Engineer: The target is a HIT domain-containing protein from Burkholderiales: MADMACPLCAEDGGALIWRGERLRVIRAQEAGFPALYRVVWNAHVAEFSDLSAAERAHCMESVTVVEQVLREHLAPTKVNIAALGNMVPHLHWHVIARFGWDSHFPSPVWAPAQRPSPAAQEDAVRALLPGLEAALRLRLAELPLP

The starting design is a 71-residue minibinder: GEEEFKEELVRVAGELHQALLEEADRLASPSDSPEERRERRAAIARTVLQAMEAGDLEGLEEALREARRRQ

Here is the predicted structure of the unmutated complex.
Amino acid sequence: MADMACPLCAEDGGALIWRGERLRVIRAQEAGFPALYRVVWNAHVAEFSDLSAAERAHCMESVTVVEQVLREHLAPTKVNIAALGNMVPHLHWHVIARFGWDSHFPSPVWAPAQRPSPAAQEDAVRALLPGLEAALRLRLAELPLP
Amino acid sequence: GEEEFKEELVRVAGELHQALLEEADRLASPSDSPEERRERRAAIARTVLQAMEAGDLEGLEEALREARRRQ
């Protein structure tokens, strides 16, 4: 059931990359992290175990596709995958390309910054996003529906 | 100017990246593992990103011409 007070029910939650029947992929606008994606469940569901087994598998396969495409297109030092939901209790997974040079490495993106954001390296990553996002759309569309 | 140089660097790097990914897919062996394919794509990304970071527009342009010639 939609909850229009919830920002992920009311809006896409960021730049919409791909929308499927059950979930969508967006790019978040976060300073210092040009390749921060979120896999967002379309319906207002707060906890992962409230999904069926088939729905949980679909969610995790979608997260896996995002991670694989980030690795293939950006060669990040690491990909972070996290689901929290304390502020917005609507299922979403952050999938984040992390680089040894980023402003927070090796700390989580929610910790204090450890160094200035390096604009040249961030701009280089941004240049590759259009090709990366085209690949995401193709790969996500190929996944079987739950 | 500097802004135009950065714009051209970004455009050429993006085109080269796509051309190299397409070439890698054409030349892949059916026996390549998924991990080998992912690592090949990641190596291409590292090369392109390093050239962009160095501001090597001439090197990117030459590589793009060579990749297109091999199509």

How does it sit?

Analyst: These structures and outcomes are computed predictions, and real binding may differ. The binder's second helix makes most of the contact. Its Arg38 and Arg41 lie against target Glu72, its Ala45 and Arg46 cover target His73 to Ala75, and its Leu49, Met52 and Glu53 meet the target helix bearing Gln121, Ala124, Ala127 and Leu128. The binder's first helix adds Val10 and His17.

Engineer: Binder Ala45 rests on target His73 and Leu74. What does Ala45 to Glu do?

Analyst: It is predicted to be strongly deleterious, and the binder has no reliable placement. This spot probably cannot accommodate a larger, charged side chain.

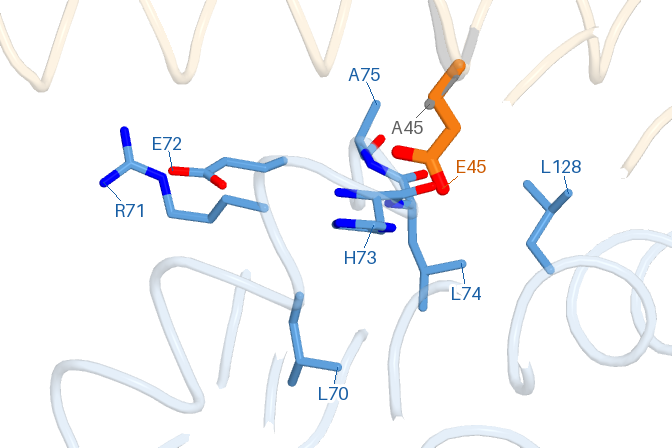
Ala45 to Glu is overlaid on the earlier pose near target His73 and Leu74, with the old side chain gray, the new one orange and target residues blue. Throughout, dashed lines are the polar contacts of just the one model drawn; only those that persist from model to model count as bonds in the text.

Engineer: And Arg38 to Asn? The arginine touches target Gln68 and Glu72, close to the like charge of target Arg71.

Analyst: Predicted affinity is much lower, with no dependable bound arrangement. Arginine's reach and charge near Glu72 may outweigh any repulsion.

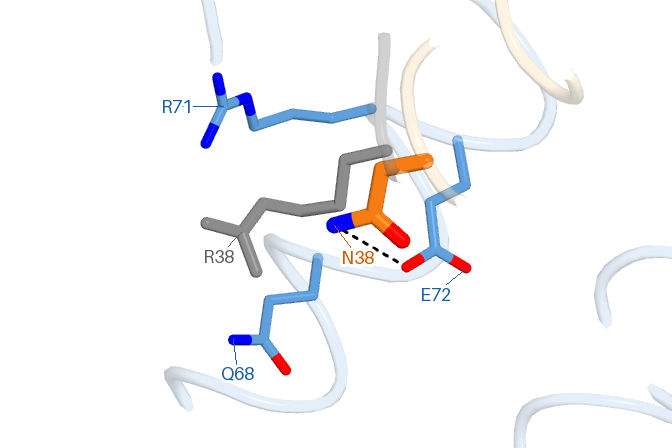
Arg38 to Asn is shown with target Gln68, Arg71 and Glu72.

Engineer: Binder Met52 lies across target Ala124 and Ala127. How about Met52 to Gln?

Analyst: That design is inferior by the score, and its docking is uncertain. A polar amide likely suits two alanine methyl groups less well than methionine does.

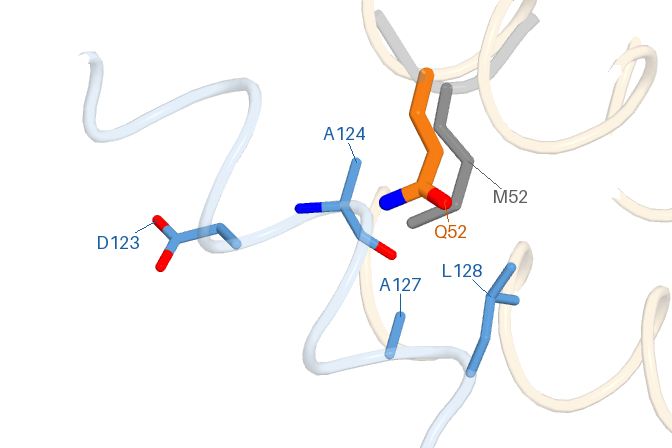
Met52 to Gln appears beside target Ala124 and Ala127.

Engineer: Binder Glu53 touches target Gln121 and hydrogen bonds to it. What about Glu53 to Ser?

Analyst: The substitution is predicted to be neutral and is not kept. Serine only grazes target Ala120, Gln121 and Ala124, suggesting that the hydrogen bond brings little net benefit.

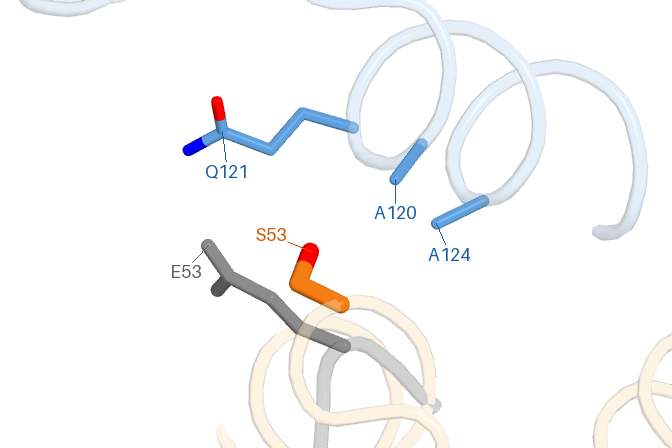
Glu53 to Ser is shown with target Ala120, Gln121 and Ala124.

Engineer: And Leu21 to Gln, where the leucine just brushes target His73?

Analyst: Predicted affinity is about the same, so the starting design remains the template. Glutamine settles against His73, and binder His17 gains a hydrogen bond to that residue's backbone, without evident advantage.

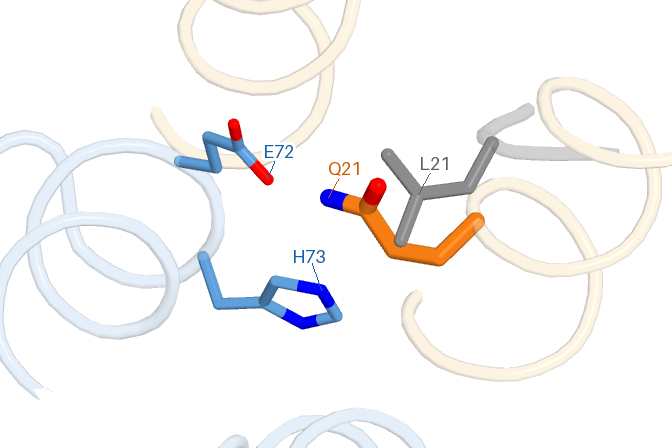
Leu21 to Gln appears near target Glu72 and His73.

Engineer: What does Glu53 to Val do, again replacing the hydrogen bond partner of target Gln121?

Analyst: This design is expected to be a stronger binder and becomes the template. Valine rests against Gln121. Since serine also removes the charge to no effect, the gain plausibly comes from nonpolar contact.

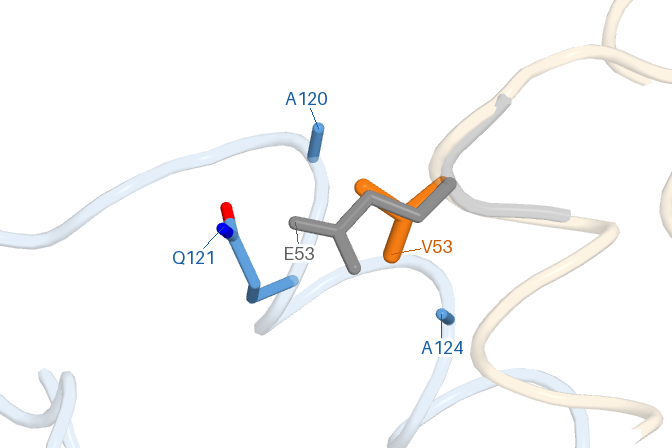
Glu53 to Val is drawn with target Ala120, Gln121 and Ala124.

Engineer: In this template, binder Leu49 sits among target Leu74, Ala124 and Leu128. How does Leu49 to Phe fare?

Analyst: It is far inferior by the score, and no trustworthy complex emerges. The rigid ring is probably the wrong size and shape for this hydrophobic patch.

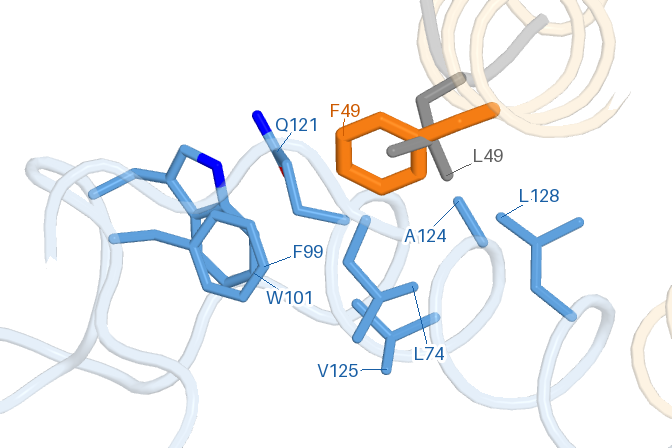
Leu49 to Phe is shown among target Leu74, Ala124, Val125 and Leu128.

Engineer: Binder Ala42 touches Ala75 in a target loop. What about Ala42 to Arg?

Analyst: A much weaker binder is expected. Its position is unresolved, perhaps because a long, charged side chain cannot fit so near the loop.

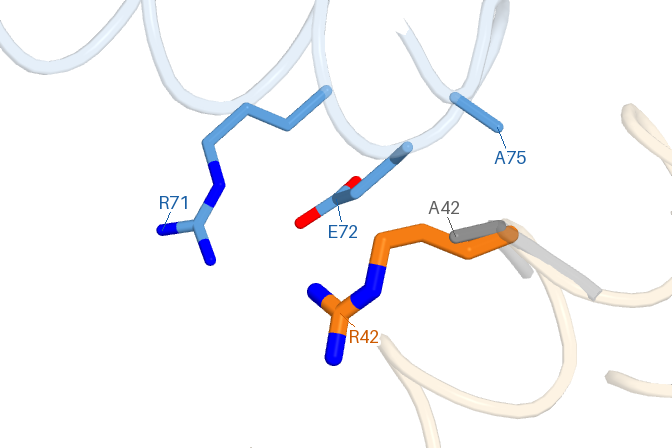
Ala42 to Arg appears with target Arg71, Glu72 and Ala75.

Engineer: And His17 to Tyr? The histidine contacts target His73 and Leu128.

Analyst: Predicted affinity is far lower, and the binder cannot be placed with confidence. The larger ring may crowd the space between those residues.

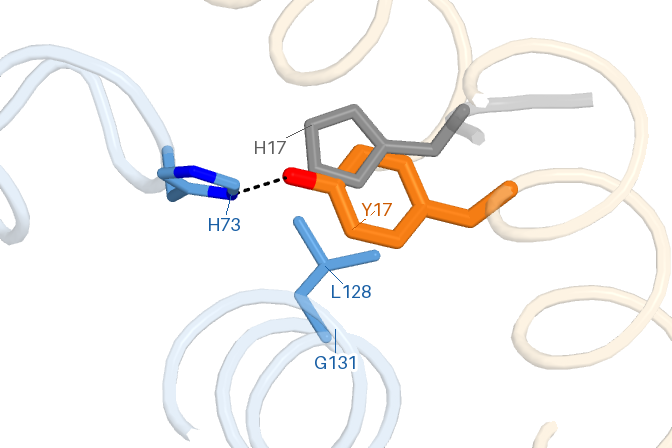
His17 to Tyr is drawn beside target His73, Leu128 and Gly131.

Engineer: Binder Arg41 leans on target Glu72. What does Arg41 to Lys do?

Analyst: It is predicted to be strongly beneficial and joins the template. Lysine keeps that contact, while binder Leu21 now meets target His73 and binder Leu49 reaches target Val125. The slimmer side chain may let the helices seat more closely, though the contacts hardly explain so large a gain.

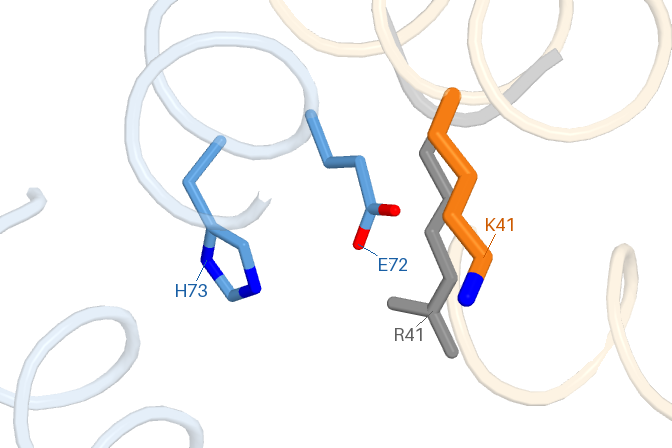
Arg41 to Lys is shown with target Glu72 and His73.

Engineer: What about Ala45 to Val, at the alanine facing target His73 and Leu74?

Analyst: By the score, it is inferior to the template. Valine keeps both contacts and adds target Ala75, but binder Ala42 loses Ala75 and binder Leu49 loses Leu74. The extra bulk seems to lift its neighbors away.

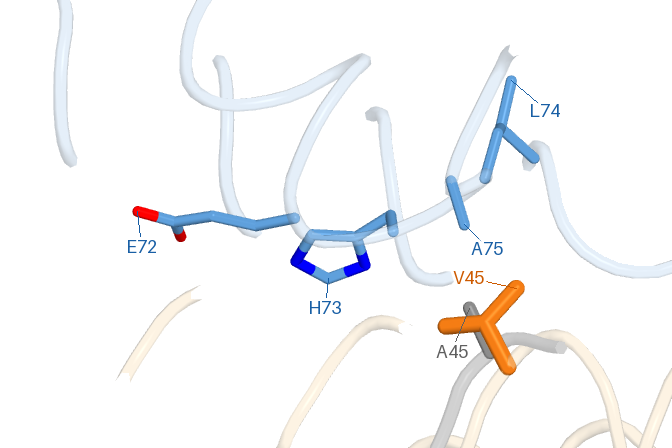
Ala45 to Val appears against target His73, Leu74 and Ala75.

Engineer: Binder Leu49 now contacts target Leu74, Ala124, Val125 and Leu128. How about Leu49 to Asn?

Analyst: Predicted affinity is much lower, with no convincing placement. A short, polar side chain presumably leaves this nonpolar surface poorly covered.

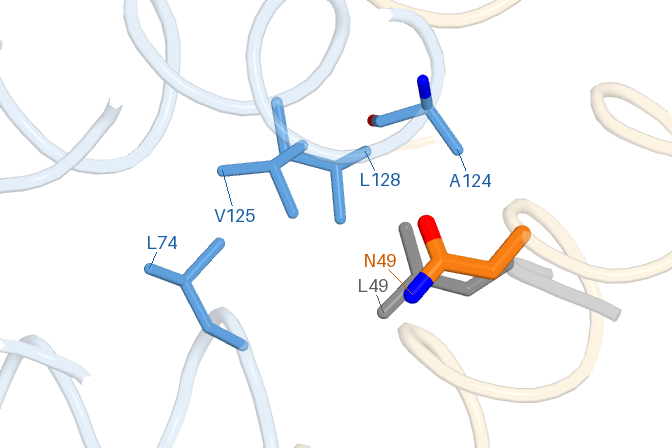
Leu49 to Asn is drawn with target Leu74, Ala124, Val125 and Leu128.

Engineer: And Leu49 to Pro, over the same patch?

Analyst: This is predicted to be severely deleterious, and the docking is again uncertain. Proline lacks leucine's reach and may also distort the binder's helix.

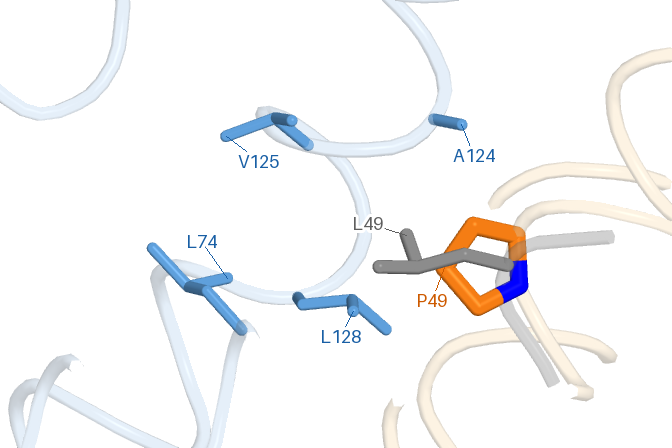
Leu49 to Pro is shown near target Leu74, Ala124, Val125 and Leu128.

Engineer: Binder Val10 rests on target Ala127. What does Val10 to Ala do?

Analyst: The design is superior by the score and becomes the template. Alanine only skims Ala127, so the contacts do not explain the gain. Its greater preference for helices might contribute.

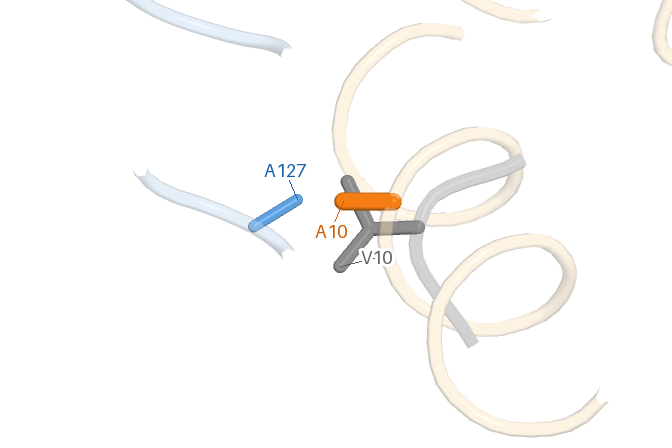
Val10 to Ala appears beside target Ala127.

Engineer: Pro34, in the binder's second helix, has no consistent target contact. What about Pro34 to Tyr?

Analyst: Predicted affinity is higher, and the substitution is carried forward. Tyrosine lies against target Gln68 and hydrogen bonds to target Glu72. Binder Arg38 also gains contact with target Arg71, and binder Met52 with target Leu128. The broader interface is a likely cause.

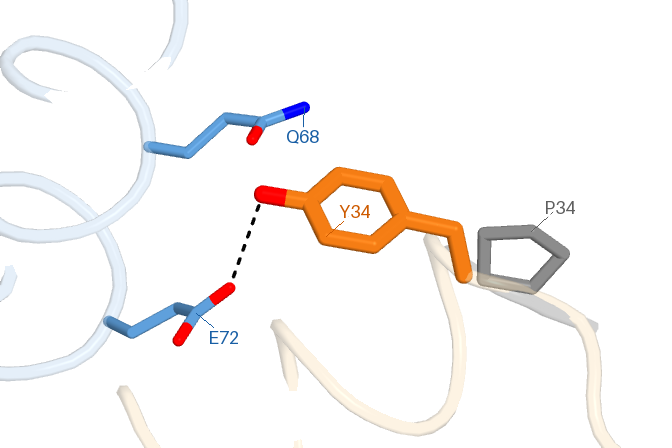
Pro34 to Tyr is shown with target Gln68 and Glu72.

Engineer: Here binder Ala45 touches target Leu74. How does Ala45 to Met fare?

Analyst: It is expected to give a far weaker binder. Methionine reaches target Leu74, Ala75 and Leu128, but binder Ala42 loses Ala75, and binder Leu49 loses target Leu74 and Val125. Taken with glutamate and valine, this suggests there is little room beyond alanine.

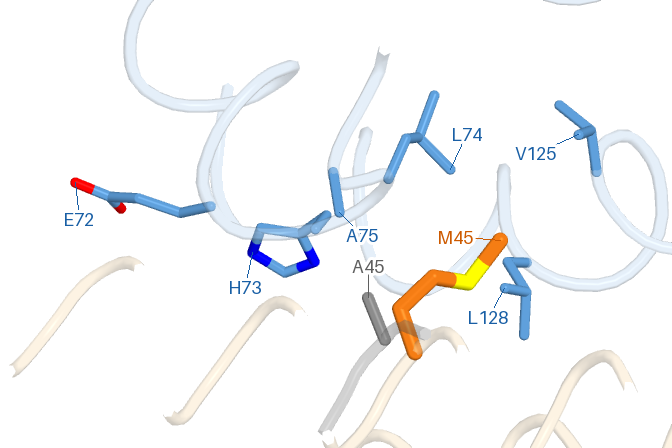
Ala45 to Met is drawn among target Leu74, Ala75, Val125 and Leu128.

Engineer: And Ala13 to Tyr, where the alanine makes glancing contact with target Leu128?

Analyst: It is about level by the score, so the template stands. Tyrosine also only brushes Leu128. Binder Ala45 gains target His73, and binder Val48 gains target Leu128 as binder Met52 loses it, shifts that may cancel out.

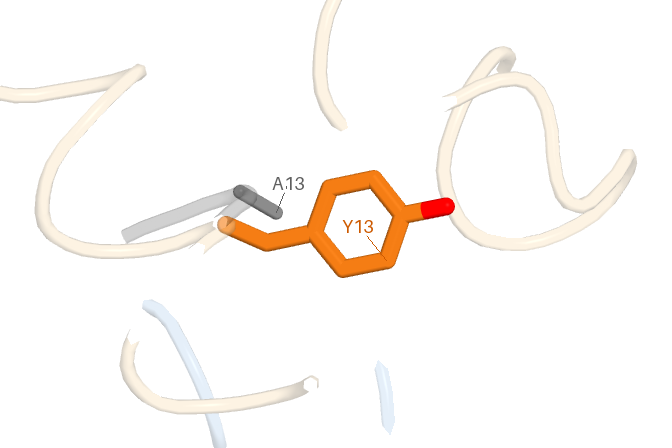
Ala13 to Tyr is shown with no target residue near enough to draw.

Engineer: Which design is best overall?

Analyst: The one carrying Glu53 to Val, Arg41 to Lys, Val10 to Ala and Pro34 to Tyr. It is far superior to the start by the score, with a confidently predicted interface.

Its sequence is: GEEEFKEELARVAGELHQALLEEADRLASPSDSYEERRERKAAIARTVLQAMVAGDLEGLEEALREARRRQ

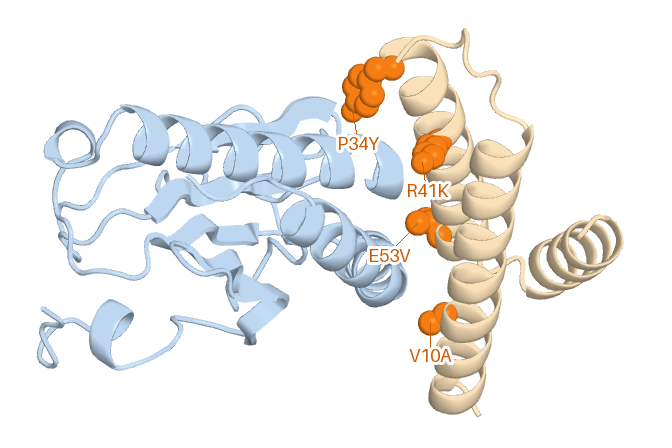
The whole final complex shows the target in pale blue and the binder in pale orange, with side chains that differ from the start as orange spheres.

Engineer: What does this target want from a binder?

Analyst: The predictions favor a helix with a closely fitted nonpolar center: binder Leu49 on target Leu74, Ala124, Val125 and Leu128, binder Met52 over target Ala124 and Ala127, and binder Val53 by target Ala120 and Gln121. They favor small alanines at binder positions 42 and 45, against target Ala75 and Leu74 respectively.

Around target Glu72, they prefer polar side chains with reach, namely the binder's Tyr34, Arg38 and Lys41. On the binder's first helix, they favor alanine at position 10 and His17 spanning target His73 and Leu128.

They disfavor extra bulk at binder positions 17, 42 and 45, a short neutral amide at 38, polar amides at 49 or 52, and phenylalanine or proline in place of Leu49.